# Mutating an antibody against a YdeI/OmpD-associated protein

A histidine on a β-strand stood out among the threonines, aliphatic side chains and scattered charges of this binding site. It belonged to the target, a bacterial protein of the bacteriocin-protection, YdeI or OmpD-associated family, and the binder was an antibody Fv. All structures and binding effects here were computed, not measured.

Target sequence: MKYVTTIHQIGNNTGIEISEQQLEELGGGKKPLVVVTLNNHTYHSAVGKMEGKFLISLSAENRKKANVKGGDTLEVEILLDTKPRTVEVPEEFQAVLSKNKIAASAFENLAPSKRKAIVESILTAKTEETRQRRITKAIDTLSR

Starting design: VH: EVQLVESGGGLIQPGGSLRLSCAASGFTISDSNMSWVRQAPGKGLEWVSVIFRTGSIYYADSVKGRFTISRDNSKNTLYLQMNSLRAEDTAVYYCARLPQPDQDYWGQGTLVTVSS VL: DIQMTQSPSSVSASVGDRVTITCRASQGVLNGLAWYQQKPGKAPKLLIYAASNLQSGVPSRFSGSGSGTDFTLTISSLQPEDFATYYCQQLTSFPPFTFGPGTKVDIK

In silico complex, binder last:
Amino acid sequence: MKYVTTIHQIGNNTGIEISEQQLEELGGGKKPLVVVTLNNHTYHSAVGKMEGKFLISLSAENRKKANVKGGDTLEVEILLDTKPRTVEVPEEFQAVLSKNKIAASAFENLAPSKRKAIVESILTAKTEETRQRRITKAIDTLSR
Amino acid sequence: EVQLVESGGGLIQPGGSLRLSCAASGFTISDSNMSWVRQAPGKGLEWVSVIFRTGSIYYADSVKGRFTISRDNSKNTLYLQMNSLRAEDTAVYYCARLPQPDQDYWGQGTLVTVSS
Amino acid sequence: DIQMTQSPSSVSASVGDRVTITCRASQGVLNGLAWYQQKPGKAPKLLIYAASNLQSGVPSRFSGSGSGTDFTLTISSLQPEDFATYYCQQLTSFPPFTFGPGTKVDIK
């Protein structure tokens, strides 16, 4: 779907708003995975809810590539992302997830940014002991 | 210094044609979202047309099929070709950049009068 | 099409007065609303973009608020140079990018 919108400026971050009516037209629920195109630049993201608004994040990298800034009024194209955005899940974590259905379902239902945060926490561990602790903590949290 | 200078207005009979030009300096038209806005004498502002940076083009229903927006990037100029003109097209025509944070760009307008 | 209304159509006010102008859209326009000032014989001047953001070079006595369908332009302390006509414009979804009918602010 295409529509005209004005890029929100939120501190140092920016976002693309989508209305509830536009979400119904798009399909895929209120927090779908999306493919965003603006100024001939395409990137993957997800719809999140913030302060009563549905917003799609627009990172500094994507602002630079699209040559846009907060406050710009422009045409955007939003499509449902039919291929889930893959976070490179470490094999150790994938193996533990495969053995815990509750945690695996909870992980799949997380917003992409939250999945990425968990994976990055595990990947940035400096020791194997820390890595295993973070894997265990993630599974415990997801199993609640 | 940024400037937008419209030209090509004048008196024309109904059914006639005019081409408006908007010469830009101090910024690049092809990097901008550009519009035409008109104002009938003593009346409010009416949006006419837009050309987005991507080349996407839209018109008000009242001018669709009769008016054509275009740009010539080599001359840094926006155009409005107006065909099959009607009395209700009488207005001052402004070219403008769509709102954005850094600066507001509007021309001073060119008058089009459609009268027999 | 999204219809835009403004209230009041005109107001007489004195220097120093607080002036409030409202703009209403027939459908939600998110933050896609701009406010313009126009003086006789001149092009419009952008005051507010994205409903609430003050354009560079515009005095801080101007402010915008609202979202969705209901928007307000406020002049906290009217100055002699503020006597003009004020327009809102919605810039959302699909064209037409309709203007409100205007609010004339006159000296009392």
């Amino acid at each position: 779907m295409k529509y005209v919108t004005t890029i929100h400026q939120i501190g140092n971050n920016t976002g693309i708003e989508i209305s509830e009516q536009q979400l119904e037209e798009l399909g895929g629920g209120k927090k779908p995975l999306v493919v965003v195109t603006l100024n001939n630049h395409t990137y993957h993201s997800a719809v999140g809810k913030m302060e009563g608004k549905f917003l799609i994040s627009l990172s500094a990298e994507n602002r630079k590539k699209a040559n846009v800034k907060g406050g710009d009024t422009l045409e955007v194209e939003i499509l449902l992302d039919t291929k889930p955005r893959t976070v490179e899940v470490p094999e150790e974590f994938q193996a533990v997830l495969s053995k815990n259905k509750i945690a695996a379902s909870a992980f799949e239902n997380l917003a992409p940014s939250k999945r990425k945060a968990i994976v990055e926490s595990i990947l940035t561990a400096k020791t194997e002991e820390t890595r295993q602790r973070r894997i265990t903590k993630a599974i415990d949290t997801l199993s609640r | 210094e940024v400037q937008l200078v419209e030209s090509g207005g004048g008196l024309i009979q109904p059914g006639g044609s005019l081409r408006l030009s908007c010469a830009a300096s101090g910024f690049t038209i092809s990097d901008s979202n550009m519009s035409w806005v008109r104002q009938a004498p003593g009346k409010g502002l009416e949006w006419v047309s837009v050309i987005f940076r991507t080349g996407s083009i839209y018109y008000a229903d009242s001018v669709k099929g009769r008016f054509t927006i275009s740009r010539d990037n080599s001359k840094n100029t926006l155009y409005l070709q107006m065909n099959s003109l009607r009395a209700e097209d009488t207005a001052v025509y402004y070219c403008a950049r769509l709102p954005q944070p850094d600066q507001d760009y509007w021309g001073q307008g060119t008058l089009v009068t459609v009268s027999s | 099409d999204i219809q835009m209304t403004q209230s009041p159509s005109s107001v007489s006010a004195s220097v120093g007065d607080r002036v409030t102008i409202t703009c209403r859209a027939s459908q939600g326009v998110l933050n896609g609303l701009a406010w313009y000032q126009q003086k006789p014989g001149k092009a419009p001047k952008l005051l507010i973009y994205a409903a609430s953001n003050l354009q560079s070079g515009v005095p801080s006595r101007f402010s915008g608020s609202g979202s969705g369908t209901d928007f307000t332009l406020t002049i906290s302390s009217l100055q002699p140079e503020d006597f003009a006509t004020y327009y809102c414009q919605q810039l959302t979804s699909f064209p037409p990018f309709t203007f409100g009918p205007g609010t004339k602010v006159d000296i009392k």

Numbering is sequential along each chain. Binder residues carry a VH or VL label, and unlabelled residues belong to the target. Each step mutated the current lead, the best design up to that point, and was judged against it.

## Step 1: VH Asn33→His + VH Thr54→Ser + VL Pro96→Thr + VL Phe97→Gly

At the start, VH Asn33 hydrogen-bonded to the Thr73 backbone, VH Thr54 rested against Asn39, and VL Phe97 covered Val4. VL Pro96 made no lasting contact. Think of these mutations as a large predicted downgrade to binding.

VH His33 traded the hydrogen bond for contact with Leu74, and VH Ser54 only grazed the target. VL Gly97 left Val4, and VL Ser93 lost its backbone hydrogen bond to that valine. Loosening the hold on Val4 probably contributed.

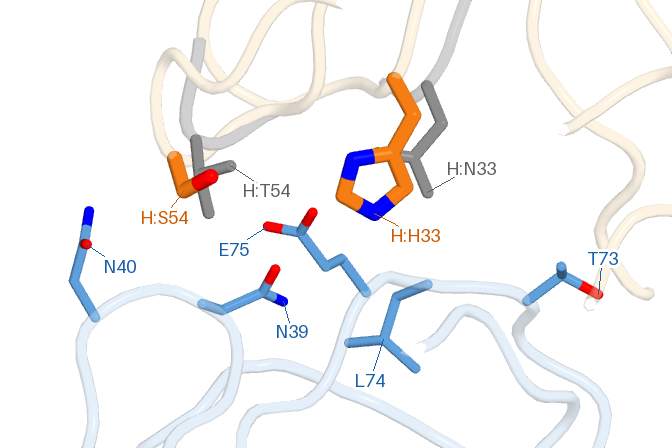
VH Asn33→His + VH Thr54→Ser, with old side chains gray, new ones orange, and target residues including Asn39, Thr73 and Leu74 blue. Each close-up shows one of several predicted models, with close polar atoms joined by dashes; a bond that most other predictions lack is treated as absent in the text.

## Step 2: VH Phe52→Ala + VH Arg53→Leu + VL Asn31→Thr

VH Phe52 spanned Val4 and Leu74, VH Arg53 hydrogen-bonded to the Asn67 backbone, and VL Asn31 lay against His8. With these mutations, the binder was predicted to bind far less tightly.

No reliable pose emerged. Alanine is probably too small to cover two hydrophobic residues, though the other mutations may share responsibility.

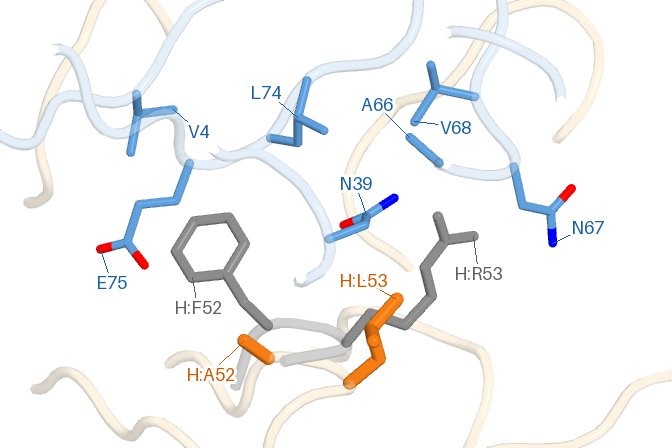
VH Phe52→Ala + VH Arg53→Leu, overlaid on the current lead's pose near Val4, Asn67 and Leu74.

## Step 3: VH Ser56→Asp + VH Leu98→Asp + VH Pro101→Tyr + VL Asn31→Tyr

VH Ser56 hydrogen-bonded to Glu75, VH Leu98 brushed Thr73, VH Pro101 sat against Lys69 and Gly71, and VL Asn31 touched His8. For this combination, the computed consequence was much worse binding.

The binder could not be placed with confidence. One plausible cause was repulsion between VH Asp56 and Glu75.

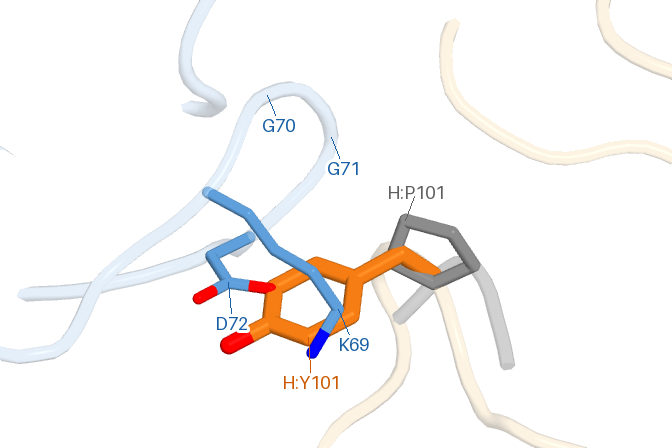
VH Pro101→Tyr, overlaid on the current lead's pose beside Lys69 through Asp72.

## Step 4: VH Ser56→Arg + VH Gln100→Arg + VL Thr92→Trp

VH Ser56 still bonded to Glu75, while VH Gln100 skimmed Lys69, Gly71 and Asp72, and VL Thr92 grazed Val4. Once these mutations were introduced, the predicted interaction strengthened, and the variant became the current lead.

VH Arg56 formed a salt bridge with Glu75 and VH Arg100 another with Asp72, despite the nearby positive charges of Lys2 and Lys69. VL Trp92 spread across Tyr3, Thr5 and Gln22, and VL Leu91 settled against Thr73. Charge pairing and the broad indole ring could both have helped.

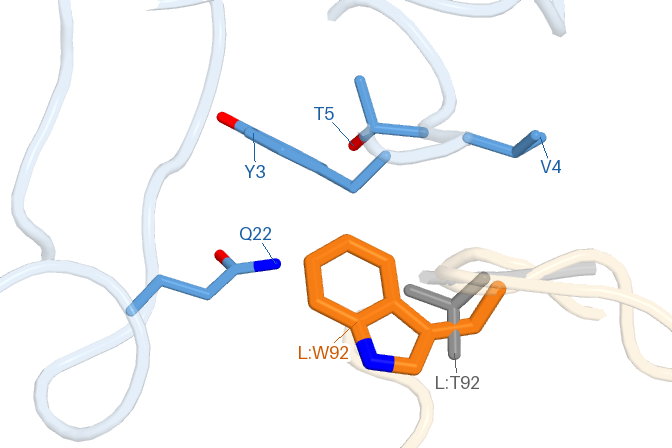
VL Thr92→Trp with Tyr3, Val4, Thr5 and Gln22.

## Step 5: VH Tyr58→Phe + VH Leu98→Ile + VL Gly32→Lys + VL Leu91→Asp

VH Tyr58 hydrogen-bonded to Glu75. VL Leu91 pressed on Thr73, which VH Leu98 also brushed, and VL Gly32 just reached Thr6. Think of this set as a major downgrade to modelled binding.

There was no dependable pose to inspect. Removing the tyrosine hydroxyl, or pushing two charges into the interface, may have been costly.

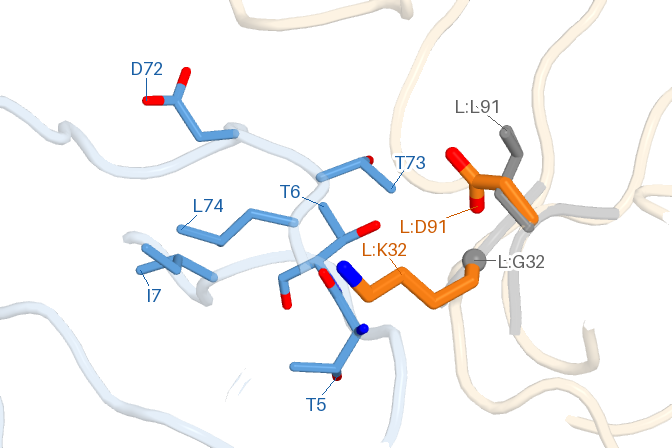
VL Leu91→Asp + VL Gly32→Lys, overlaid on the current lead's pose near Thr5, Thr6 and Thr73.

## Step 6: VH Pro101→Asn + VL Asn31→Glu + VL Leu91→Val + VL Ser93→Phe

VH Pro101 met Gly71, VL Asn31 met His8, and VL Leu91 met Thr73. VL Ser93 paired backbone to backbone with Val4. With these four mutations, the modelled binder appeared to hold the target far less tightly.

Its position was uncertain. A bulky VL Phe93 might have obstructed the close approach that backbone pairing requires.

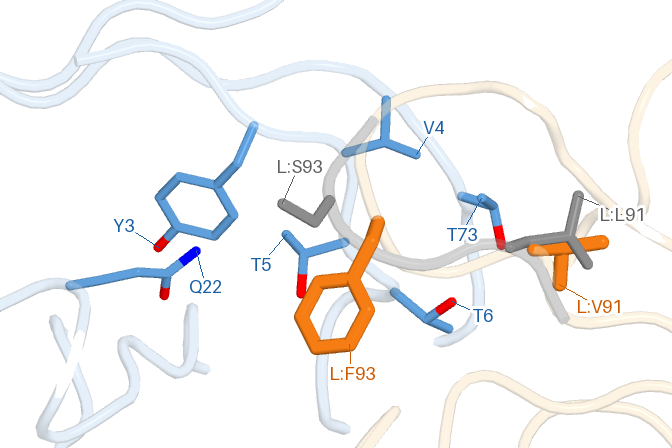
VL Ser93→Phe + VL Leu91→Val, overlaid on the current lead's pose near Val4, Gln22 and Thr73.

## Step 7: VL Ala51→Val + VL Ser93→Gly

VL Ala51 had no regular partner, and VL Ser93 held Val4 through its main chain. For this pair, the consequence was improved predicted binding, and both mutations entered the current lead.

VL Gly93 kept the backbone bond, and VL Val51 still made no stable contact. VL Asn31 gained hydrogen bonds to His8 and the Thr6 backbone, while VL Leu91 eased away from Thr73 and VL Trp92 from Tyr3. The VL loops may have reseated more favorably along the strand.

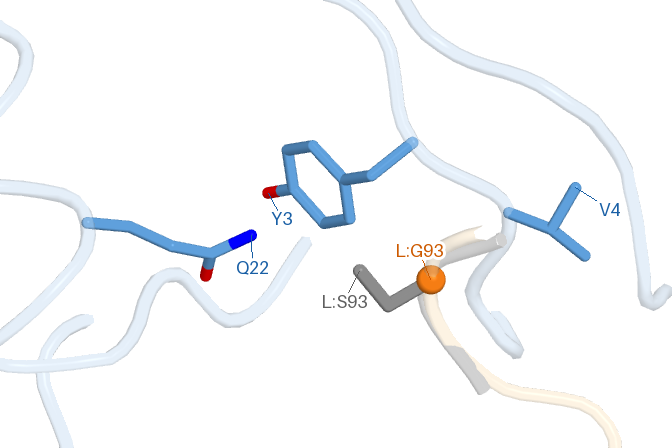
VL Ser93→Gly with Tyr3, Val4 and Gln22.

## Step 8: VH Thr54→Tyr + VH Leu98→Ile + VH Arg100→Tyr + VL Gly32→Pro

VH Thr54 touched Asn39, and VH Arg100 paired with Asp72. VH Leu98 and VL Gly32 lightly met Thr73 and Thr6, respectively. Once these mutations were in place, the computed interaction weakened sharply.

All four new side chains found contacts, including VH Tyr54 with Asn39 and Asn40, and VH Tyr100 with Lys69 and Asp72. However, the Asp72 salt bridge vanished and VL Asn31 let go of His8. Extra packing apparently could not replace those polar interactions.

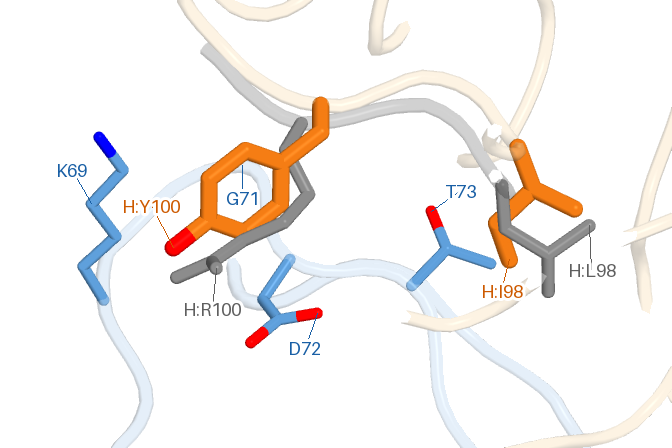
VH Arg100→Tyr + VH Leu98→Ile with Lys69, Gly71, Asp72 and Thr73.

## Step 9: VH Phe52→Leu + VL Leu91→Trp + VL Phe97→Val

Both phenylalanines leaned on Val4, with VH Phe52 also reaching Leu74. VL Leu91 skimmed Val4, Thr5 and Thr73. Think of this trio as a steep downgrade to expected binding.

No convincing pose was found. Shrinking both side chains may have uncovered Val4, and the tryptophan may have lacked room.

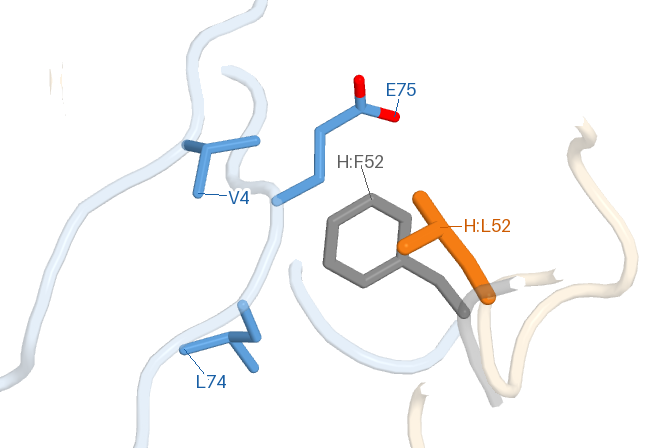
VH Phe52→Leu, overlaid on the current lead's pose near Val4, Leu74 and Glu75.

## Step 10: VH Asp102→Trp + VL Leu91→Ser + VL Trp92→Met + VL Gly93→Tyr

VH Asp102 formed a salt bridge with Lys69. VL Leu91 grazed Val4, Thr5 and Thr73, VL Trp92 covered Thr5 and Gln22, and VL Gly93 bonded to Val4. With these mutations, the binder was expected to bind much more loosely.

The geometry remained unresolved. The removed charge pair and another large ring at VL position 93 were both reasonable suspects.

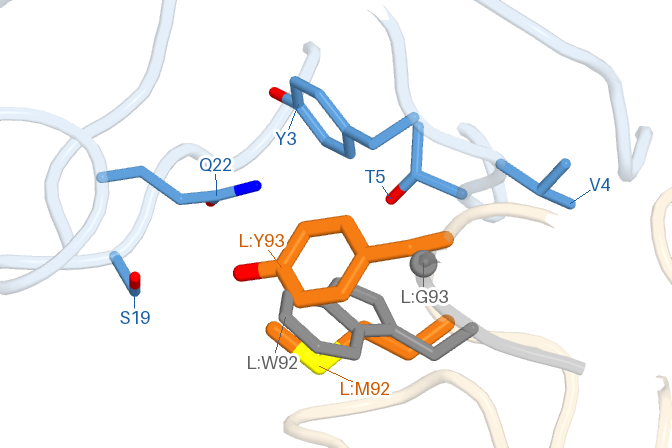
VL Trp92→Met + VL Gly93→Tyr, overlaid on the current lead's pose near Val4, Thr5 and Gln22.

## Step 11: VH Ser32→Asn + VH Gln103→Arg + VL Phe94→Thr + VL Phe97→Leu

Neither VH residue consistently touched the target. VL Phe94 by now only brushed Lys2, while VL Phe97 rested on Val4. For this set, the consequence was better computed binding, and all four mutations joined the current lead.

VL Leu97 kept the Val4 contact, and VL Pro95 added another. The other three new residues had no steady partners. A snugger fit around Val4 was plausible, but the contacts explained little beyond that.

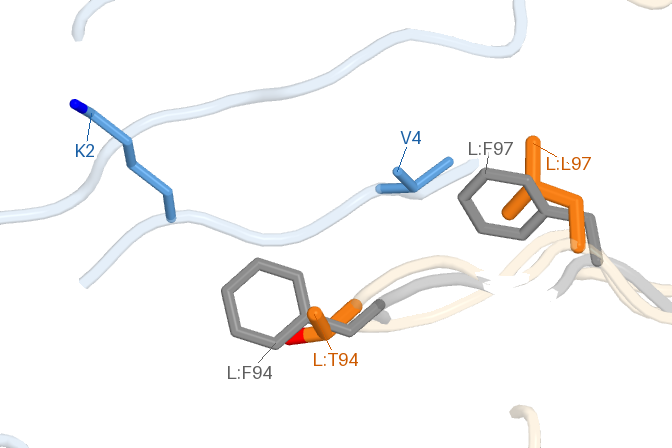
VL Phe97→Leu + VL Phe94→Thr with Lys2 and Val4.

## Step 12: VH Tyr58→Val + VL Leu91→Arg

VH Tyr58 both lay against and hydrogen-bonded to Glu75, and VL Leu91 was back against Thr73. Once this pair was introduced, the modelled interaction weakened greatly.

VH Val58 lost Glu75. VL Arg91 still touched Thr73, but VH Asn33 and VH Pro99 lost their bonds to its backbone, and VH Phe52 slipped off Leu74. Either mutation could have unseated VH from this strand.

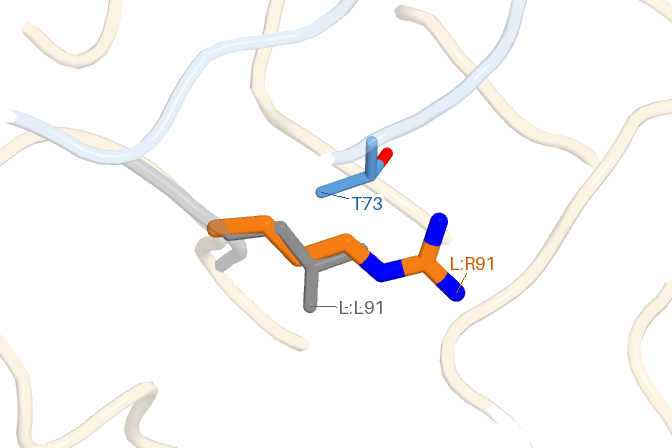
VL Leu91→Arg with Thr73.

## Step 13: VH Asn33→Gly + VH Arg53→Thr + VL Leu30→Tyr

VH Asn33 bonded to the Thr73 backbone. VH Arg53 now touched Asn39 and bonded to the Ala66 backbone, while VL Leu30 lay across Glu17 and Ser19. With these mutations, the binder was predicted to bind about as tightly, and they were not carried forward.

Both hydrogen bonds disappeared, as did the contact between VH Phe52 and Leu74. VH Thr53 and VL Tyr30 preserved their predecessors' packing, and VL Trp92 gained Tyr3, Thr5 and Glu17. Gains and losses may have cancelled.

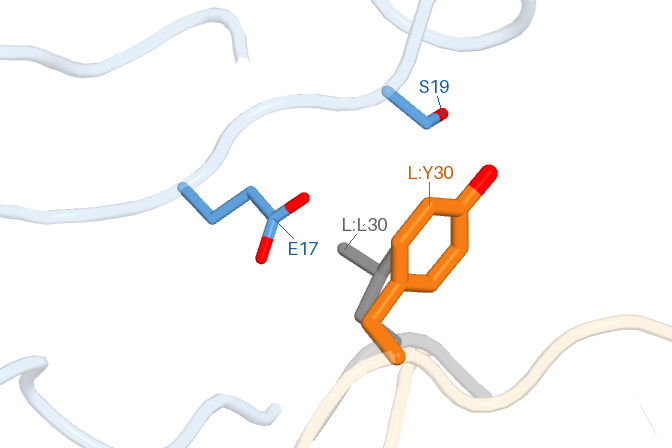
VL Leu30→Tyr with Glu17 and Ser19.

## Step 14: VH Arg53→Trp + VL Asn31→Tyr

VH Arg53 engaged Asn39 and Ala66, and VL Asn31 hydrogen-bonded to His8 and the Thr6 backbone. Think of these two aromatics as a severe predicted downgrade to binding.

No trustworthy pose resulted, as in every variant that replaced VL Asn31. That suggested a need for its compact amide, although crowding by VH Trp53 could not be excluded.

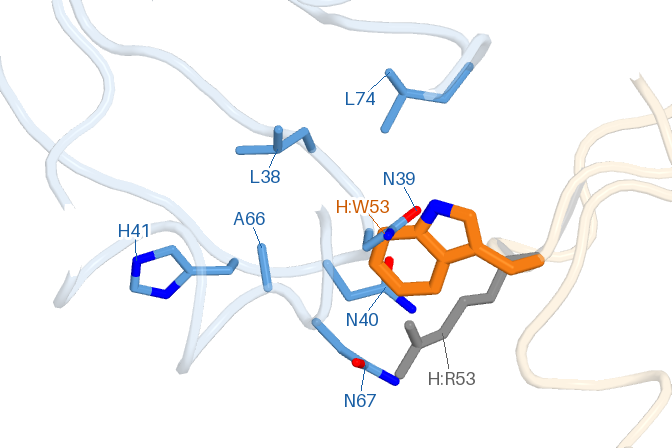
VH Arg53→Trp, overlaid on the current lead's pose near Asn39, Ala66 and Asn67.

## The final design

The best design came from step 11 and was predicted to bind far better than the start. It carried the mutations of steps 4, 7 and 11.

Final sequence: VH: EVQLVESGGGLIQPGGSLRLSCAASGFTISDNNMSWVRQAPGKGLEWVSVIFRTGRIYYADSVKGRFTISRDNSKNTLYLQMNSLRAEDTAVYYCARLPRPDRDYWGQGTLVTVSS VL: DIQMTQSPSSVSASVGDRVTITCRASQGVLNGLAWYQQKPGKAPKLLIYAVSNLQSGVPSRFSGSGSGTDFTLTISSLQPEDFATYYCQQLWGTPPLTFGPGTKVDIK

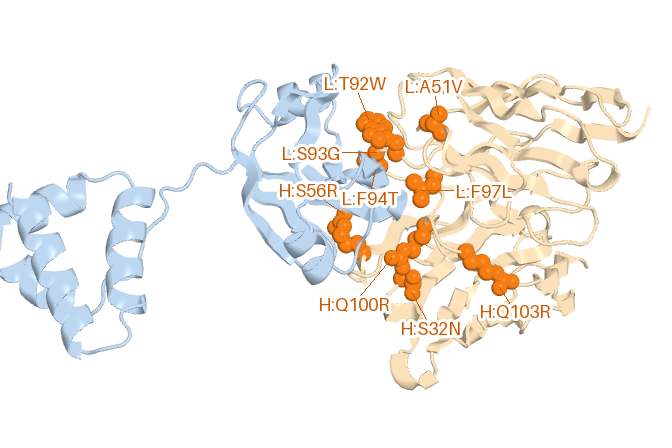
The final complex, with the target pale blue, the binder pale orange, and side chains that differ from the start as orange spheres.

## What this target wants

The predictions favored hydrophobic cover for Val4 and Leu74, supplied by VH Phe52 with help on Val4 from VL Pro95 and VL Leu97. They also favored backbone pairing with the target's strands: tiny VL Gly93 with Val4, and VH Pro99 with Thr73. Nearby, leucine suited VL position 91 and tryptophan VL position 92.

Around that core, the preferred designs matched polar groups. VH Arg56 and VH Tyr58 met Glu75, VH Arg100 met Asp72, VH Asp102 met Lys69, and VL Asn31 met Thr6 and His8.

The predictions argued against shrinking VH Phe52, reducing VL position 97 to valine or glycine, putting an aromatic at VL position 93, or replacing VL Asn31, VL Leu91 or VH Tyr58. Because mutations always came in groups, each of these preferences remains an inference.